# Side-chain swaps in a minibinder against a DUF4157 domain-containing protein

The binder covers a largely nonpolar, mostly helical surface on a DUF4157 domain-containing protein from Marinilabiliaceae. Phenylalanines and leucines make up much of this surface, alongside loop residues and several charged side chains. The starting design, a 67-residue minibinder, meets it mainly through its first and third helices and a loop.

Target sequence, possibly one domain of the full protein: MKLKDITTSIKNLIFLSSIPISGKVQTNKNNYWQRGSLKVDAVFKDNYLQNFLVPYIQFEDLHACKIRIKTKKLKTTMTARPGFASLFMGKKNRQYIIHVNTDEAFKGVLLANVPEEARIGLFAHELMHIRDYESRKVTGVLKRGLQYLSKNGKRNVEHYTDSLTISAGFGEQLFQWAAYVLYDSEASEDYKAFKSDIYMSPITIYNKMNRLDWNK

Starting binder sequence: MFELILKYVIAVNVGEERKGPASFELDESDPLVKKYRAKFEKLSDDELRAEAKKAYKRAVEALMTPN

In silico complex, binder last:
């Protein structure tokens, strides 16, 4: 076996494992990019796809999930949810929609201003929402919607999702995201208070990923 | 399927009116449950699915707005 043959094989494996091979023709005139079950608008592809693929490649169970990533105006940085109609078409036909905020008037955090490690943490968190939904029957998905009707319900879901993110191996990146929002971002004090009320604090994340939580 | 969607629509509307947690375990003696059951149970399947889609979007969008 020749050294160049081994080097070529390793290079192909690294390429395939680090970035999906783009060989797909655009599937519609609205400038969407698609590879397998993942469909992404052009703004997200051009600016954030490389960061998103870091956790996405590792979450192999999600590669069969139909996921669409779209930009729009929101009241938070990013959301992930199943499309309502798709819930009733059988689990293999569910579609998940990730929305990314592009409203320049938004007084919270926009993805364009977020450092890459923190982006990776946020994206892993959103993918854990999808993993959580995928583990649930229709009633379980609808139950998640009912939980968001109260402050305690919102916090319980988001803390659980943060726990999944840490367990999935993205605790450091999640910490970087939480710390960026609270300590480095120019988000309004109201948005920072909302984040502190609903999501795990940076110190809680640090303790859980280092297994220093004495309350377990 | 119709009964599941009906319960969901009732639960969301009750939770929104009470500004609190909601449950699929509806107390049929509750005046709010009776109110919303009477409102929604006579809808056609298509009409009820439209109400459920709206309720679903409101519940999901509640994360985007502080309570």
């Amino acid at each position: 076996m020749k050294l160049k043959d081994i080097t070529t094989s390793i290079k192909n494996l690294i390429f395939l494992s680090s970035i999906p091979i783009s060989g797909k023709v655009q599937t519609n005139k609205n400038n969407y990019w698609q590879r397998g079950s993942l469909k992404v608008d052009a703004v997200f592809k051009d600016n954030y796809l490389q960061n998103f693929l870091v956790p996405y490649i590792q979450f192999e169970d999600l590669h069969a999930c139909k996921i669409r990533i779209k930009t729009k105006k929101l009241k938070t940085t990013m959301t992930a949810r199943p499309g309502f109609a798709s819930l009733f078409m059988g689990k293999k036909n569910r579609q998940y929609i990730i929305h990314v905020n592009t409203d320049e008037a938004f007084k919270g955090v926009l993805l364009a201003n977020v450092p890459e490690e923190a982006r990776i943490g946020l994206f892993a968190h959103e993918l854990m929402h999808i993993r959580d939904y995928e583990s649930r029957k229709v009633t379980g998905v609808l139950k998640r919607g009912l939980q968001y009707l109260s402050k305690n319900g919102k916090r319980n879901v988001e803390h659980y999702t943060d726990s999944l993110t840490i367990s999935a191996g993205f605790g450091e990146q999640l910490f970087q995201w939480a710390a960026y929002v609270l300590y480095d971002s120019e988000a309004s004090e109201d948005y920072k208070a909302f984040k502190s009320d609903i999501y795990m604090s940076p110190i809680t994340i640090y303790n859980k990923m280092n297994r220093l939580d004495w309350n377990k | 399927m119709f009964e599941l969607i009906l319960k969901y629509v009732i639960a969301v509307n009750v939770g929104e009116e009470r500004k609190g947690p909601a449950s699929f375990e509806l107390d049929e003696s509750d005046p709010l449950v009776k109110k919303y059951r009477a409102k929604f149970e006579k809808l056609s399947d298509d009409e009820l699915r439209a109400e459920a889609k709206k309720a679903y979007k409101r519940a999901v969008e509640a994360l985007m707005t502080p309570n």

All structures and outcomes here are computed, so experiments might show something different. Each variant is made from and compared with the working design, meaning the best design up to that point.

## 1. I5L and F24D

Under I5L and F24D, the interface is predicted to weaken. Binder Leu5 keeps the contact Ile5 makes with target Phe88. Binder Phe24 lies against target Leu142, Lys143 and Leu146, whereas Asp24 offers only a salt bridge to Lys143. That probably fails to repay the lost nonpolar packing, although I5L may contribute. Neither swap is kept.

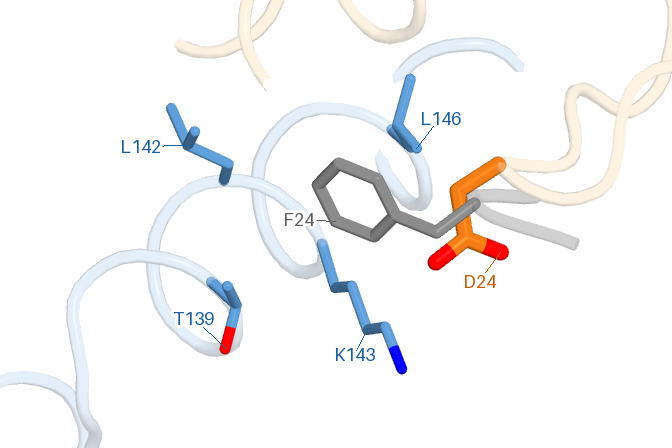
F24D is shown with target Thr139, Leu142, Lys143 and Leu146, with the old side chain gray, the new one orange and target residues blue. The close-ups each come from a single predicted structure, whose polar contacts are dashed; the text counts only contacts that most of the models share.

## 2. R49F

Were the binder to take on R49F, predicted binding would stay about the same. Arg49, on binder helix 3, only grazes target Phe84 and Phe88, while Phe49 rests against both and against Ala85. The added contact brings no clear benefit here, so Arg49 stays.

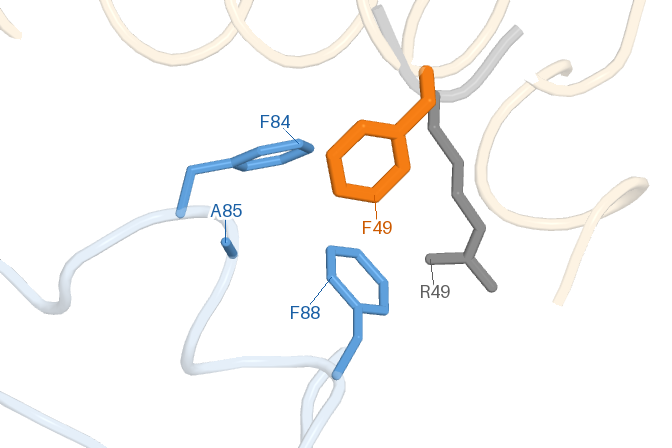
R49F is shown with target Phe84, Ala85 and Phe88.

## 3. Y8I

After Y8I, the binder shows a large loss in predicted affinity. Tyr8, on binder helix 1, covers target Leu142 and Leu146. The variant cannot be placed reliably on the target, so its contacts are unknown, but a shorter, branched side chain may be unable to span these leucines as a ring does. Tyr8 stays.

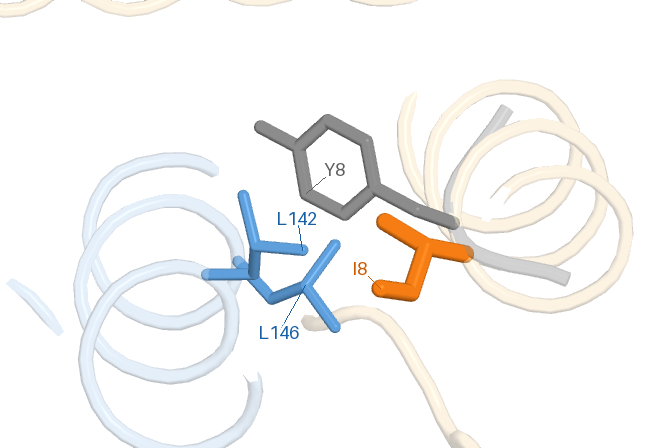
Y8I is laid onto the earlier design's pose beside target Leu142 and Leu146.

## 4. Y8I and P66Q

The Y8I and P66Q variant is expected to bind far less avidly than the working design. The binder again loses the ring facing target Leu142 and Leu146, along with Pro66, a tail residue that brushes target Phe194. No dependable pose emerges. Y8I alone suffices for such a loss, and both swaps are dropped.

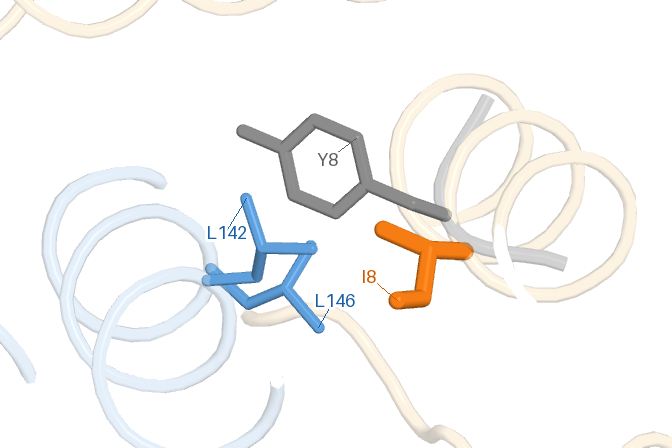
Y8I from this variant is overlaid on the earlier design's pose with target Leu142 and Leu146.

## 5. M1G

Under M1G, the modelled interface becomes much weaker. Met1, at the binder's N-terminus, leans on target Phe88, and glycine has no side chain to do the same. The variant's placement is uncertain, so lost packing is only a plausible explanation. Met1 stays.

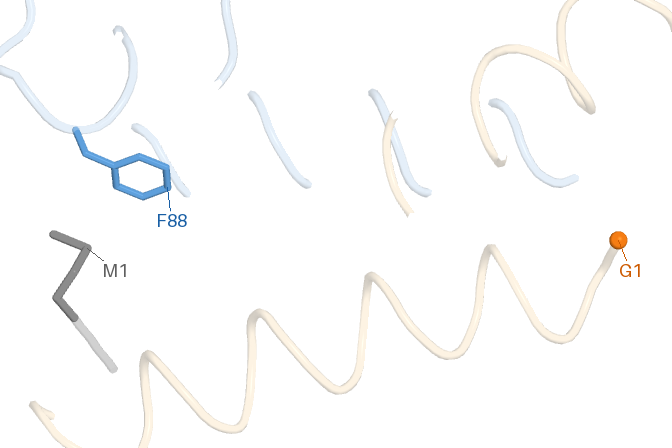
M1G is laid onto the earlier design's pose beside target Phe88.

## 6. Y8M and A59M

Were the binder to take on Y8M and A59M, the predicted result would be a large loss of binding. Binder Tyr8 covers target Leu142 and Leu146, and Ala59 on helix 3 sits against target Gly145. The new contacts cannot be assigned with confidence. Losing the ring, crowding the close approach to the glycine, or both could be responsible. Neither swap is kept.

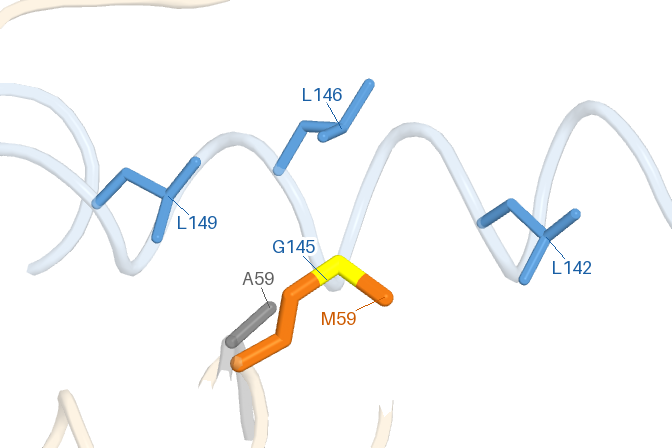
A59M is shown with target Leu142, Gly145, Leu146 and Leu149.

## 7. R49D and K53R

After R49D and K53R, computed affinity falls far below that of the working design. Beforehand, binder Lys53 lies along target Phe84, and binder Arg49 skims Phe84 and Phe88. The variant has no trustworthy pose. A short, charged aspartate may suit this aromatic patch poorly, but its effect is not isolated, and both swaps are dropped.

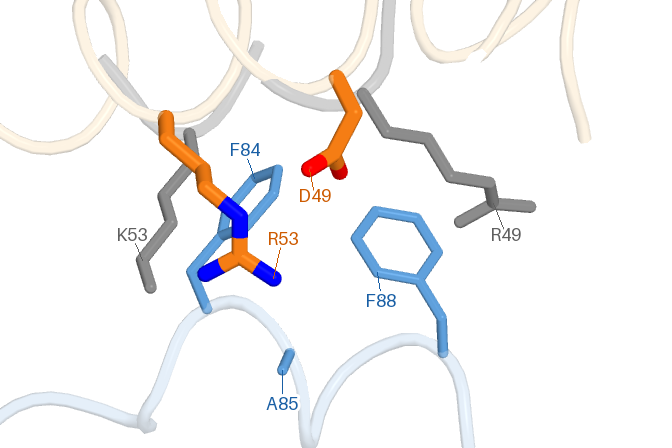
R49D and K53R are shown with target Phe84, Ala85 and Phe88.

## 8. M64E

The M64E variant is predicted to bind about as well as the working design. Met64, at the end of binder helix 3, contacts target Leu74, Lys75, Thr76 and Thr79. Glu64 contacts target Lys75, Thr76 and Phe194 and hydrogen-bonds to Thr76, while binder Glu16 reaches target Leu149. Gains and losses appear to balance, and Met64 stays.

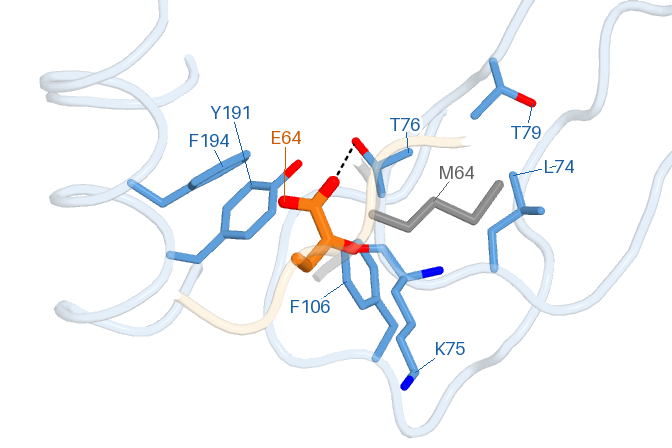
M64E is shown with target Leu74, Lys75, Thr76, Thr79 and Phe194, among others.

## 9. A22Y and A52G

Under A22Y and A52G, the interface is predicted to strengthen. In the binder's loop, Ala22 touches target Leu146, and the larger Tyr22 also reaches Leu149. On helix 3, Gly52 gives up most of alanine's contact with target Phe84. Binder Leu4, Ile5 and Phe24 newly meet target Val138, Phe84 and Thr139, respectively, suggesting a closer overall fit. Neither swap can be credited alone, and both enter the working design.

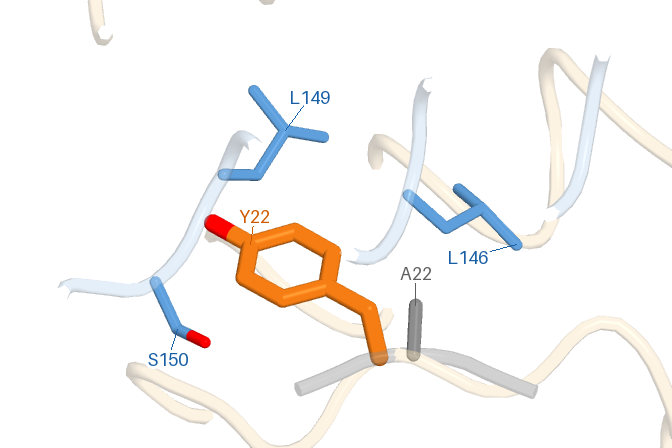
A22Y is shown with target Leu146, Leu149 and Ser150.

## 10. G52V and L63M

Were the binder to take on G52V and L63M, a loss of binding would be expected. Binder Val52 restores packing against target Phe84, but binder Ile5 loses it, perhaps because valine takes up too much room. On helix 3, Leu63 contacts target Tyr148 and Lys154, whereas Met63 contacts Tyr148 and Arg81, and neighboring contacts rearrange. Either swap could be at fault, and neither is kept.

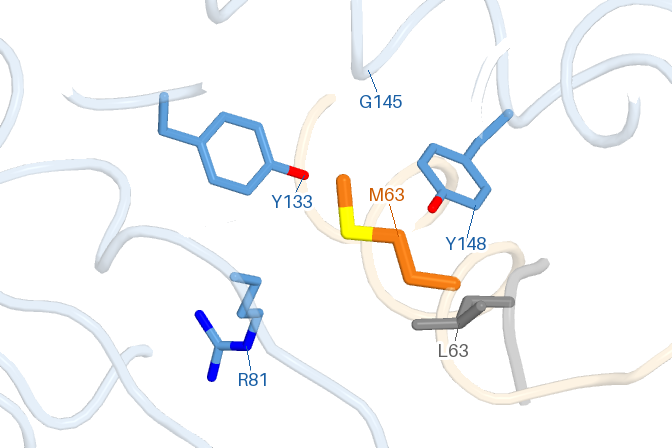
L63M is shown with target Arg81, Tyr133, Gly145 and Tyr148, the old binder laid onto the new pose.

## 11. R49F

After R49F, the binder shows a gain in predicted affinity over the working design. Binder Arg49 scarcely reaches target Phe84, while Phe49 settles against Phe84 and Ala85, matching a nonpolar ring to a nonpolar patch. The same swap is neutral in variant 2, so its benefit seems to depend on A22Y, A52G or both. Gly52, about a helical turn away, may leave room for a better fit. Phe49 is carried forward.

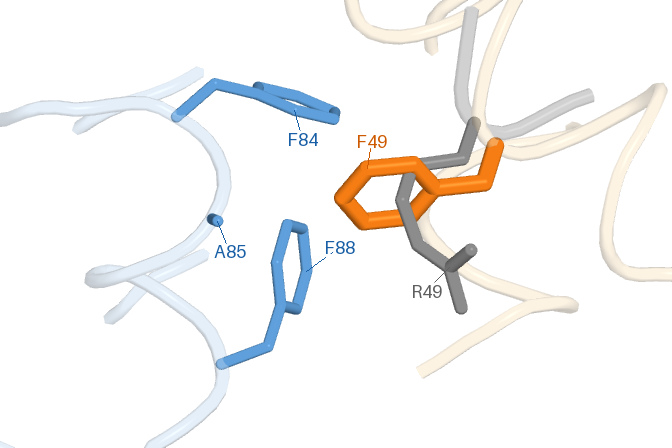
R49F is shown beside target Phe84, Ala85 and Phe88.

## 12. I5V and V12M

The I5V and V12M variant is expected to bind less avidly than the working design. On binder helix 1, Val5 still meets target Phe84 and Phe88, and Met12 adds target Leu146 to the Leu149 contact of Val12. Binder Phe49 gains target Phe88, but binder Ala11 and Ala59 part from target Leu146 and Gly145, respectively. The pair may disturb the close seating of both helices, and it is dropped.

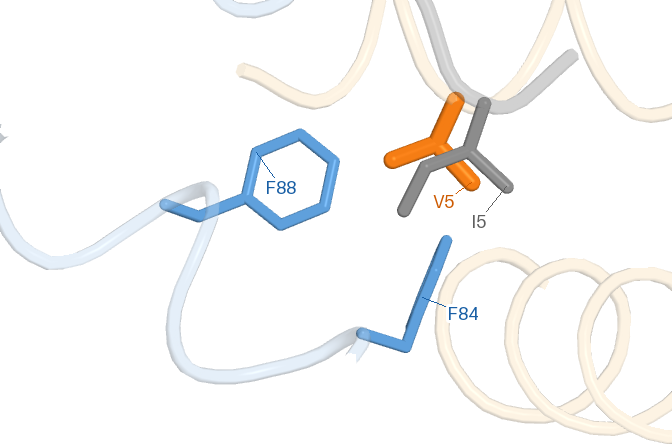
I5V is shown with target Phe84 and Phe88.

## 13. V60D

Under V60D, the modelled interface becomes stronger. Val60, on binder helix 3, merely rests against target Arg81, whereas Asp60 forms a salt bridge with it. Pairing the arginine's positive charge apparently outweighs the contact lost between binder Ala59 and target Leu149. Asp60 joins the working design.

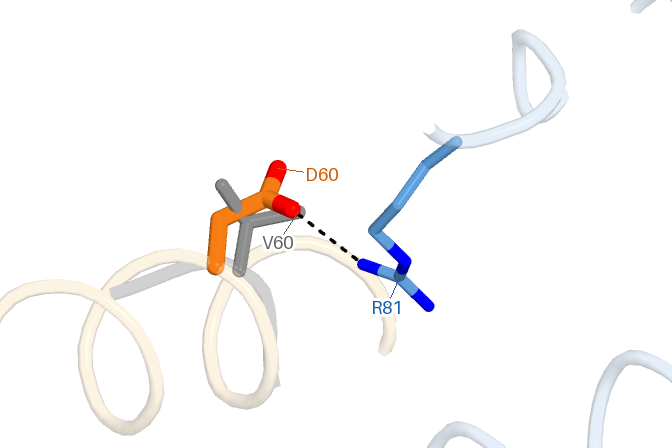
V60D is shown with target Arg81.

## 14. F24L and L63R

Were the binder to take on F24L and L63R, predicted binding would improve. Binder Leu24 retains target Lys143 and Leu146 but gives up Thr139 and Leu142. Binder Arg63 lies against target Tyr148 as Leu63 does, and adds hydrogen bonds to that tyrosine and the backbone of target Ala80. Nearby, binder Ala59 and Met64 gain target Leu149 and Thr79, respectively, while binder Tyr56 loses a backbone hydrogen bond to target Arg81. The arginine's polar contacts are a likely source of the gain, and both swaps are kept.

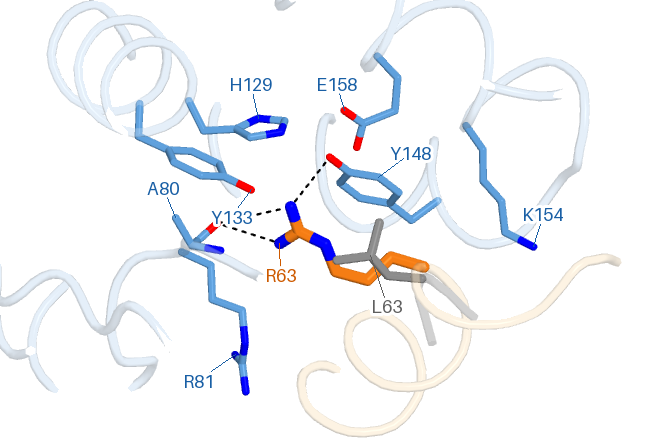
L63R is shown with target Ala80, Arg81, His129, Tyr133, Tyr148, Lys154 and Glu158.

## 15. Y8F and K57D

After Y8F and K57D, computed affinity rises above that of the working design. Binder Phe8 covers target Leu142 and Leu146 as Tyr8 does, suggesting that the hydroxyl is dispensable. On helix 3, Lys57 has no lasting target contact, but Asp57 forms a salt bridge with target Arg81. Binder Tyr56 also regains its backbone hydrogen bond to Arg81 and contacts target Pro82. Better charge matching may explain the gain, although neither swap is isolated. Both are carried forward.

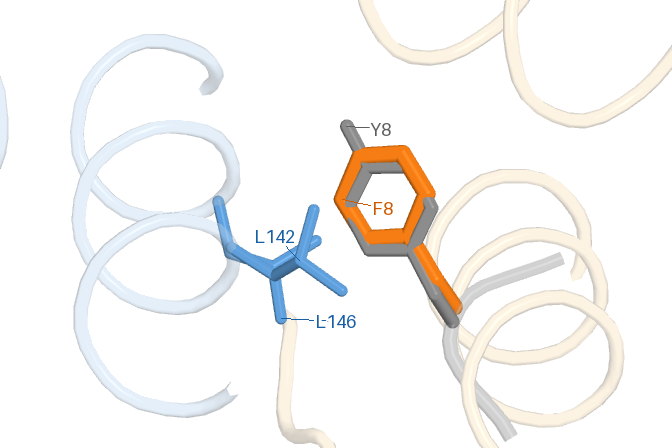
Y8F is shown with target Leu142 and Leu146.

## 16. R63L

The R63L variant is predicted to bind less avidly than the working design. Binder Arg63 here hydrogen-bonds to target His129, Tyr148 and the Ala80 backbone, and forms a salt bridge with target Glu158. Leu63 retains only the packing against Tyr148, and the bridge from binder Asp57 to target Arg81 also disappears. This lone swap supports a preference for a polar, positively charged tip, and Arg63 stays.

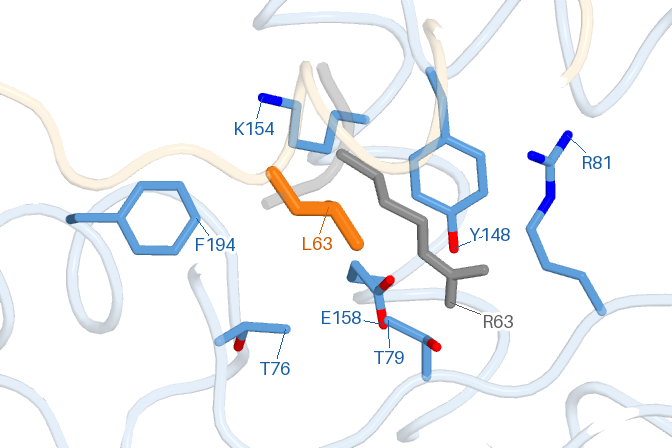
R63L is shown with target Thr76, Thr79, Arg81, Tyr148, Lys154, Glu158 and Phe194.

## 17. M1Y

Under M1Y, the interface is predicted to become far weaker. Binder Tyr1 lies against target Phe88 just as Met1 does, so the contacts do not explain the loss. Met1 stays.

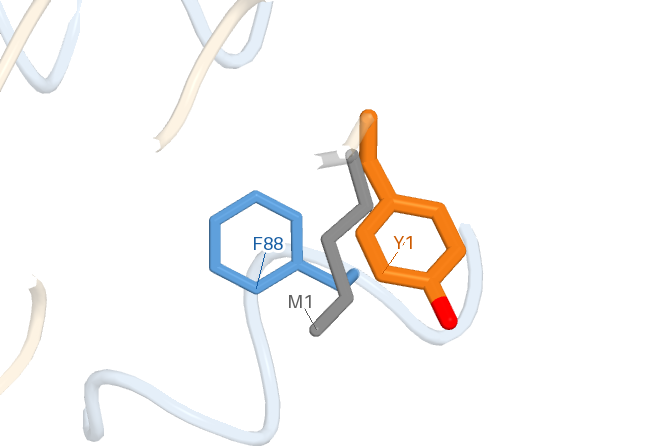
M1Y is shown with target Phe88.

## 18. Y22A and R63K

Were the binder to take on Y22A and R63K, little change in binding would be expected. Binder Ala22 keeps target Leu146 but loses Leu149. Binder Lys63 preserves the hydrogen bond to the target Ala80 backbone and the packing against Tyr148, without arginine's other polar contacts. The thinner contacts do not explain the parity, which hints that Tyr22 is dispensable and that lysine can stand in for arginine. The working design is unchanged.

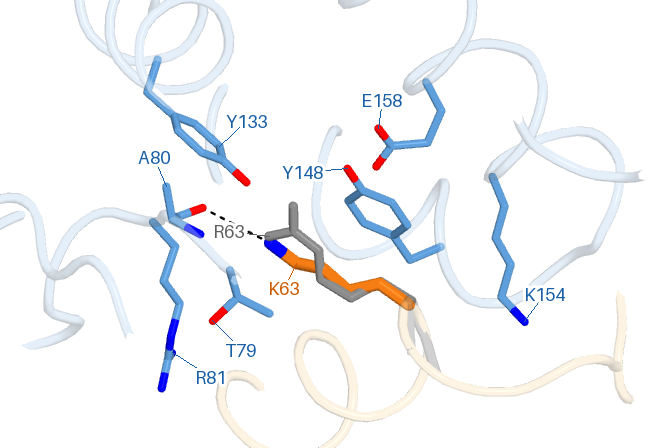
R63K is shown with target Thr79, Ala80, Arg81, Tyr133, Tyr148, Lys154 and Glu158.

## The best design and what the target favors

The best design is variant 15, which carries Y8F, A22Y, F24L, R49F, A52G, K57D, V60D and L63R. It is predicted to bind far better than the start, and its interface is modelled with confidence.

Final binder sequence: MFELILKFVIAVNVGEERKGPYSLELDESDPLVKKYRAKFEKLSDDELFAEGKKAYDRADEARMTPN

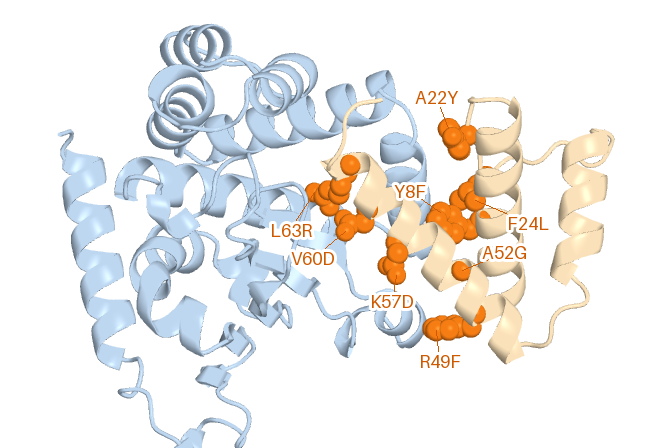
The final complex is shown with the target pale blue, the binder pale orange and side chains that differ from the start as orange spheres.

The predictions favor nonpolar cover over the target's hydrophobic patches. Around target Leu142, Leu146 and Leu149, this means an aromatic ring at binder position 8 and probably a hydrophobic residue at 24, while position 22 appears more tolerant. Around target Phe84, Ala85 and Phe88, it means binder Met1 and Ile5, plus Phe49 in a design carrying Tyr22 and Gly52. Binder Tyr56 spans both patches but is never varied.

Beside these patches, the predictions favor complementary charge: aspartate at binder position 60, and probably 57, facing target Arg81, and a long, positive side chain at 63 reaching target Ala80 and Tyr148. They disfavor glycine or tyrosine at binder position 1, loss of the ring at 8 and a return to leucine at 63. On the weaker evidence of paired swaps, they also argue against aspartate at 24 or 49 and added bulk at 12, 52 or 59.